Shaping a minibinder for an Allokutzneria TIGR03083 family protein

How do you grip a surface that mixes oily side chains, exposed backbone and charges of both signs? Nonpolar groups tend to favor burial, while polar ones need a new partner for the water they give up. That is the problem posed by this site on a TIGR03083 family protein from Allokutzneria, approached here with a helical minibinder of 93 residues.

The target sequence: MYDVIYREARHRIIGIARTLDDEQLERPVAACPEWTVRALLAHLAGVAHDAATGRLDGAPGRKWTERHVDERVGRPVADNLAEWEGFGARLDKHLRSENAQLQLVHDITQHEADLRTALGLERLPDTAWRPMLEHIGSVVGGYHEQPWALVVRAGGSEWRIGEGEPAATVEAEPFELWRGFFGRRSPEQMRAWTWDRAPEPEHLHAIPVFPARADALVEN

The starting binder: SEDRRENLEKLLHFRRFIKAFERAEKKNKKDYNFSLIFFFSYWAEEVLSDGDEEGQKILKRFRKYRASGDKDDEELEKIKEAMKKYVERKLKE

The two are predicted to dock like this:
Amino acid sequence: MYDVIYREARHRIIGIARTLDDEQLERPVAACPEWTVRALLAHLAGVAHDAATGRLDGAPGRKWTERHVDERVGRPVADNLAEWEGFGARLDKHLRSENAQLQLVHDITQHEADLRTALGLERLPDTAWRPMLEHIGSVVGGYHEQPWALVVRAGGSEWRIGEGEPAATVEAEPFELWRGFFGRRSPEQMRAWTWDRAPEPEHLHAIPVFPARADALVEN
Amino acid sequence: SEDRRENLEKLLHFRRFIKAFERAEKKNKKDYNFSLIFFFSYWAEEVLSDGDEEGQKILKRFRKYRASGDKDDEELEKIKEAMKKYVERKLKE
Repeated sequence: MYDVIYREARHRIIGIARTLDDEQLERPVAACPEWTVRALLAHLAGVAHDAATGRLDGAPGRKWTERHVDERVGRPVADNLAEWEGFGARLDKHLRSENAQLQLVHDITQHEADLRTALGLERLPDTAWRPMLEHIGSVVGGYHEQPWALVVRAGGSEWRIGEGEPAATVEAEPFELWRGFFGRRSPEQMRAWTWDRAPEPEHLHAIPVFPARADALVEN
Repeated sequence: SEDRRENLEKLLHFRRFIKAFERAEKKNKKDYNFSLIFFFSYWAEEVLSDGDEEGQKILKRFRKYRASGDKDDEELEKIKEAMKKYVERKLKE
């Protein structure tokens, strides 16, 4: 399942990338504001290369991802896409193994959404992101440092963040929650979800696994 | 300051993921551990790569552990303890 999600996302992104002109390639990616579309594509190729070859010193930190970009933005996009196709097939095999690194699938699906928003394209297929929402939801329940729980609901699924009595319950559209878990929604956007009581700042802080963006990100 | 707020948020996330990783190990949940290693490593890199001399030493030790083909559980426990002490010290500053 996850190997199919990665492979299909790779093919969709490469297909999109081959149609882009220079203006689109230089367009900022709002979800990753330090990157242009060109840089985002360079990062995806760099992840595939480094994961396949074991060049993981500093992974997955910012210095590691900056290296992907620095090494590749000076090359034609076509060269980066060819590199990605070559190493991506090795990752497909890895993702079928019992030691599959599912963060590769989280990375590519979140970045496909980032790319599509930057280009004004419609949302990626539900078959790509709904399983990834279920997966991240299944692991956030172990993330706690507080004596209370946050109950999080989307599309008939429910997860708990933390232990103890529920301090609040929040419901969001499934796509909103999926993007919010990965820091693509601001605190003000998350506060506007359906809460059973007004959330405290610590409740909003508990939702994302990556730094939440300061500004709203509106997506299709 | 805004820098202080950003550093506090990173420290709180790092502490959260240290605790989450410890919980997953006690429950021996294989799939849970694989996902948490990634998020744990992210926050370790975010906090320690810009950290002081002690933080840099802990990060070097952690990177060496990750690169090892022989996963030494005792070494990981020592690294996690050093990380917890580092985070608690920085939260008091």

Each design makes one or more replacements in the baseline, meaning the best binder so far. All structures are models, and the effect of each change on binding is computed, not measured.

What does L12I do in the binder's first helix? It is predicted to be harmless. Neither leucine nor its isomer isoleucine keeps in touch with the target, and the baseline stays as it is.

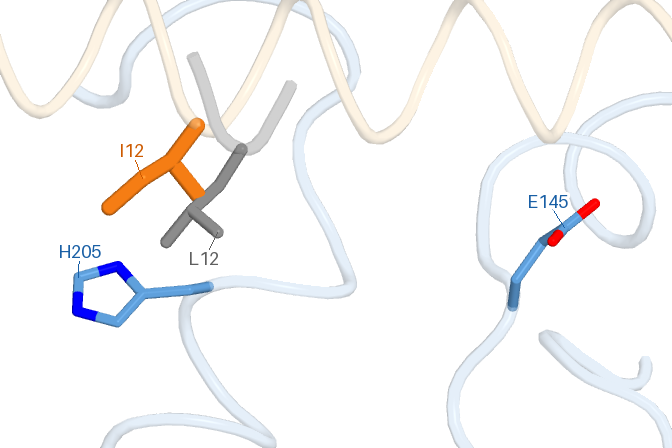
L12I near target E145 and H205, with the old side chain gray, the new one orange and target residues blue. Here and below, any dashes link polar atoms that lie close in one sampled model; the discussion ignores those that don't recur across predictions.

Does shortening an acid on the same helix, with E9D, matter? Computed binding hardly moves. The glutamate only grazes target H205, and the aspartate has no lasting contact. A salt bridge from binder R23 to target E163 also disappears, at no evident cost.

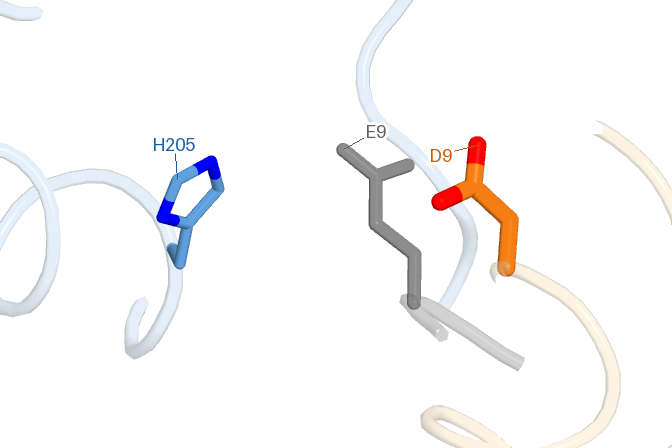
E9D beside target H205.

What about a nonpolar residue there, with E9L? Expected affinity is again unchanged. Leucine does settle against target H205, and binder R23 gains a salt bridge to target E145, but binder R16 loses its hydrogen bond to the target's H205 backbone and its packing against A206. These shifts may cancel, and E9 stays.

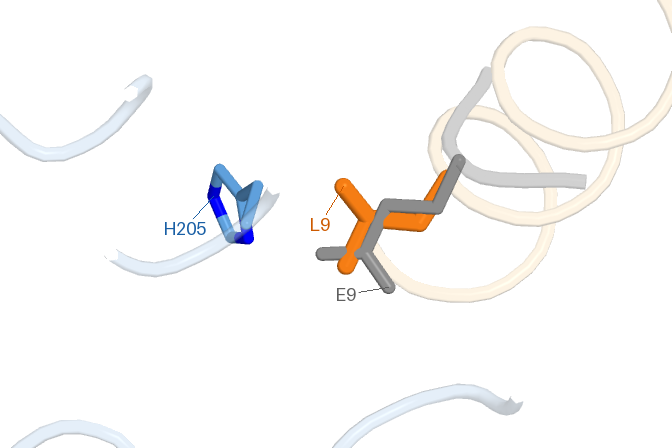
E9L beside target H205.

How does the same swap fare in the second helix, as E45L? It is predicted to be very harmful. The glutamate lies against G58 and G61 in a target loop, whereas the leucine design cannot be placed reliably on the target. Glycines leave polar backbone exposed, which may make a poor neighbor for leucine.

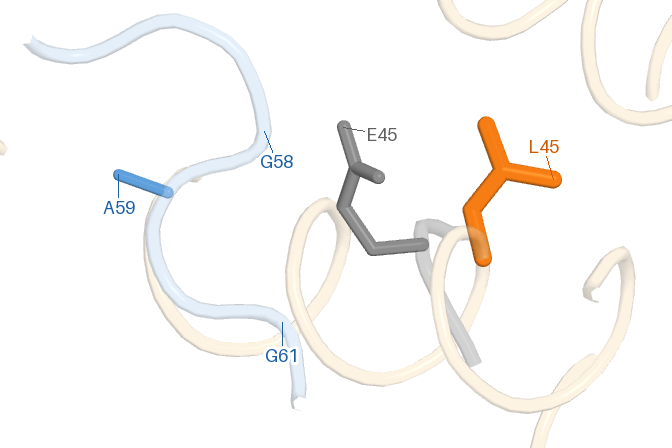
E45L laid onto the earlier design's pose, with target G58, A59 and G61.

What happens a turn further along, with S49K? Computed binding goes down sharply. Serine just brushes target K63, and with lysine the model finds no dependable binding arrangement. A plausible cause is the arrival of a long, positive side chain near the target's positive R62 and K63.

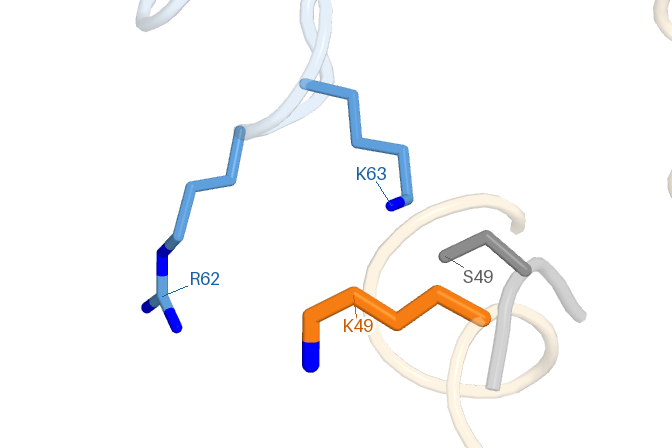
S49K with target R62 and K63.

Can a flexible chain stand in for a ring in the second helix, through F39M? The replacement is predicted to be harmless, though it is not adopted. Phenylalanine rests on target I136, V209 and F210; methionine keeps the last two and trades I136 for Y143. Nonpolar character may matter more here than the ring itself.

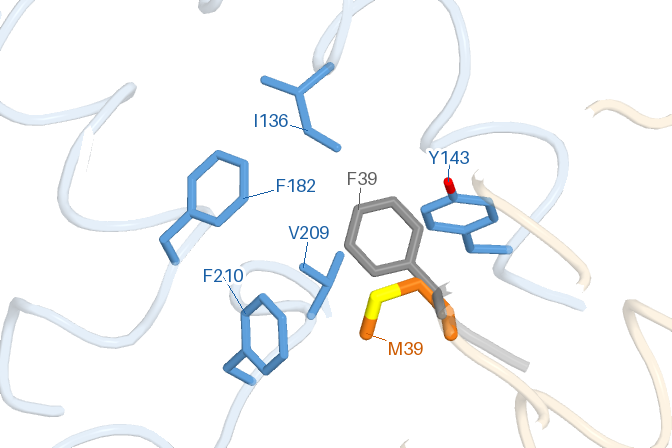
F39M among target I136, Y143, F182, V209 and F210.

Back in the first helix, what does E9T change? Computed binding holds level. Threonine gives up the glutamate's faint touch on target H205 and forms nothing lasting. With aspartate, leucine and threonine all tolerated, position 9 seems to contribute little in this baseline.

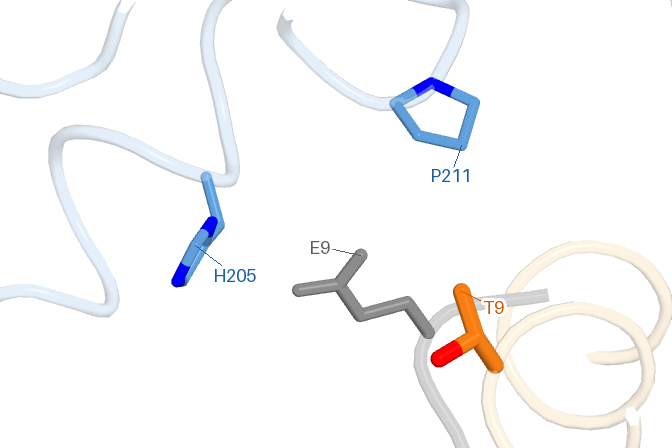
E9T with target H205 and P211.

What if an acid in the second helix is shortened, with E45D? This is expected to reduce affinity. Aspartate still meets target G61 but no longer G58, while binder R66 loses its hydrogen bond to the target's A59 backbone and binder F38 leaves target F210. Since leucine also fares poorly, the position appears to need both glutamate's reach and its polarity.

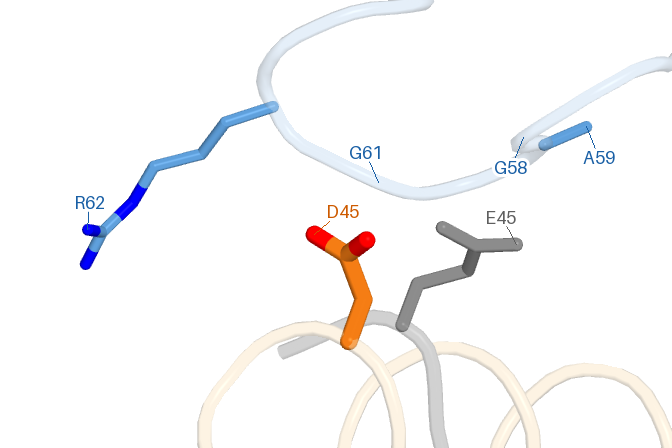
E45D with target G58, A59, G61 and R62.

How does exchanging rings in the first helix, with H13F, play out? Computed binding goes up, and this design becomes the baseline. Histidine leans only on target H205, while phenylalanine also reaches V209, F210 and P211. Covering that nonpolar loop with a hydrophobic ring probably explains the gain, although binder R16 and R23 rearrange their contacts too.

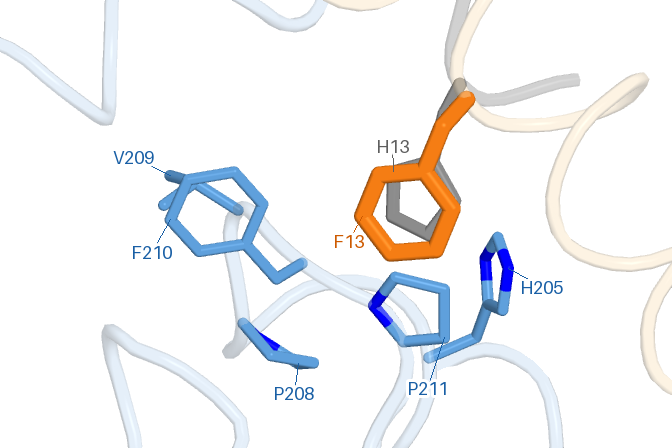
H13F with target H205, P208, V209, F210 and P211.

What comes of making K19G and Y32L together? The pair is predicted to be helpful, and both enter the baseline. In the first helix, glycine removes a lysine that only skims target E145. Position 32, in a binder loop, has no persistent target contact before or after. Nearby, binder F34 moves from target L102 and H135 to N99. These contacts do not clearly explain the gain, and neither replacement can be credited alone.

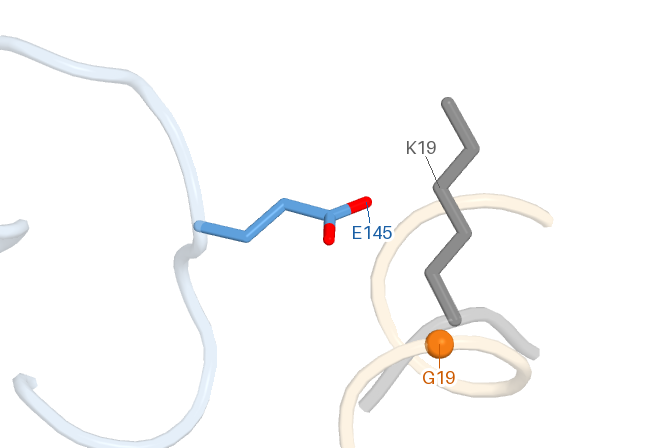
K19G beside target E145.

And K10L combined with F13S, both in the first helix? This design is expected to reduce affinity greatly. Leucine removes a positive charge close to target R62 but makes no contact of its own. Serine gives up the phenylalanine's whole footprint on target H205 and P208 through P211. That loss is the likelier cause, though the two effects are not separated.

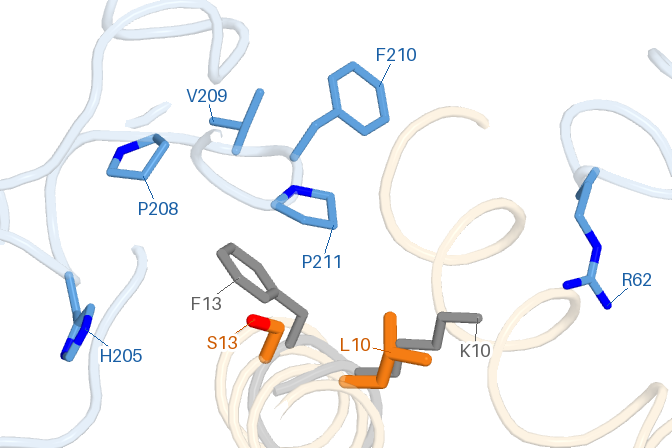
K10L and F13S with target R62, H205 and P208 through P211.

What about introducing two acids, F13E and S49D? Computed binding goes down, so neither is kept. Where serine scarcely reaches target K63, aspartate forms a salt bridge with it. Glutamate hydrogen-bonds to target H205 but abandons the ring's packing on P208 through P211. The new polar contacts apparently cannot make up for that, and the value of S49D alone remains unknown.

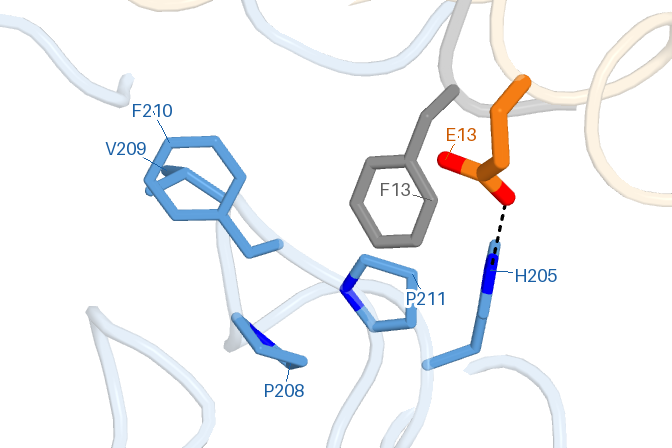
F13E with target H205 and P208 through P211.

Does a smaller aromatic residue in the second helix, through W43Y, make a difference? It is expected to enhance affinity and joins the baseline. Tyrosine keeps tryptophan's hydrogen bond to the target's V209 backbone and its packing against P211, but lets go of F210. Binder F39 also shifts from target I136 to Q103. Tyrosine may fit this loop more comfortably, though the contacts alone do not show why.

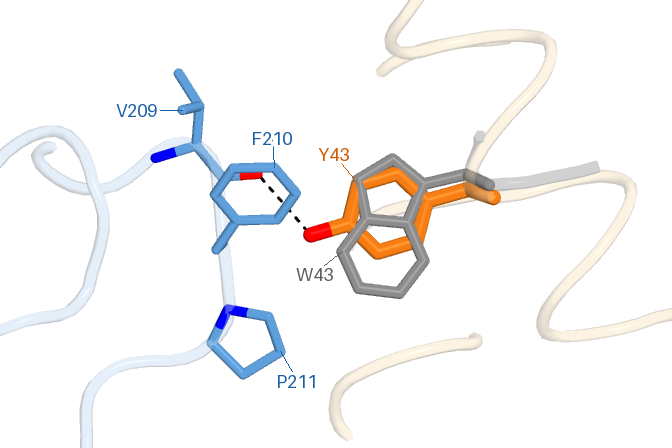
W43Y with target V209, F210 and P211.

What does D73P do in the fourth helix? It is predicted to be harmless and is not carried forward. Proline restricts the backbone, but neither it nor the aspartate engages the target.

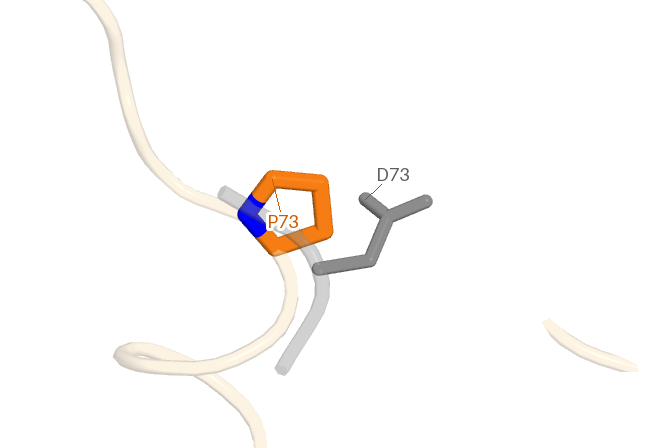
D73P, with no target residue close enough to be drawn.

How does the first helix take A20K? Computed binding falls steeply. Alanine sits against target Y143, and lysine touches H144 as well, but binder R23 loses its hydrogen bond to the target's G142 backbone and binder F39 parts from target Q103. A long, charged chain may disturb a close fit that suits a methyl group.

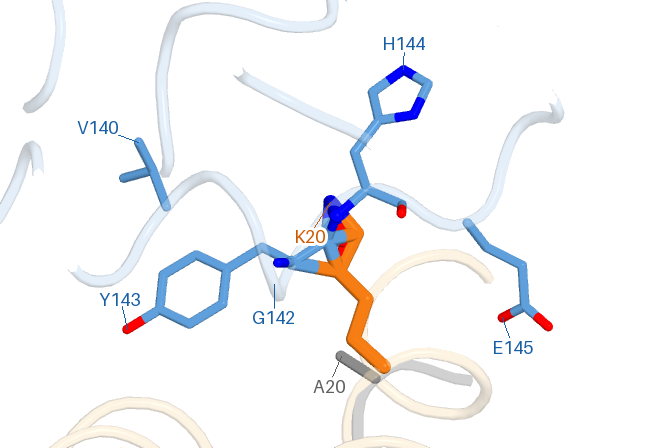
A20K with target V140, G142, Y143, H144 and E145.

And a lysine in the second helix, with F34K? Expected affinity stays about the same, so the baseline stands. Lysine rests against target N99 just as phenylalanine does, which suggests that this contact needs no ring.

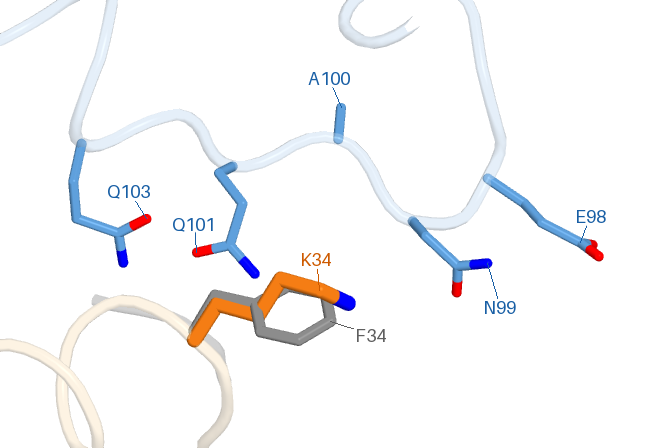
F34K with target E98, N99, A100, Q101 and Q103.

The best design overall carries H13F, K19G, Y32L and W43Y. It is predicted to bind far better than the starting binder, and its interface is modelled with confidence.

Its sequence: SEDRRENLEKLLFFRRFIGAFERAEKKNKKDLNFSLIFFFSYYAEEVLSDGDEEGQKILKRFRKYRASGDKDDEELEKIKEAMKKYVERKLKE

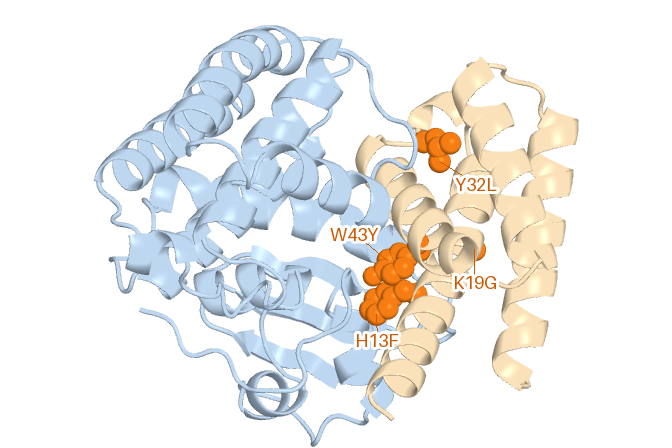
The final complex, with the target pale blue, the binder pale orange and side chains that differ from the start as orange spheres.

The predictions favor a binder that covers the target's P208 to P211 loop with nonpolar and aromatic side chains. That means phenylalanine at binder position 13, phenylalanine or methionine at 39, and tyrosine at 43, which also hydrogen-bonds to the loop's backbone. They favor a small alanine at 20 against target Y143 and a full-length glutamate at 45 beside target G58. Binder G19 and L32 are favored as a pair, for unclear reasons, while positions 9, 12, 34 and 73 tolerate the replacements tried.

Other modelled contacts go untested. Binder F17 and L36 lie against target Y143, binder F38 and Y42 cover target P60, and binder E46 and D50 pair with target R62. Binder R16 hydrogen-bonds to target H205, and binder R23 and K27 meet the target's acidic E145 and E163.

The predictions argue against lysine at binder positions 20 or 49, leucine or aspartate at 45, and probably small or charged polar residues at 13, although those appear only alongside another replacement.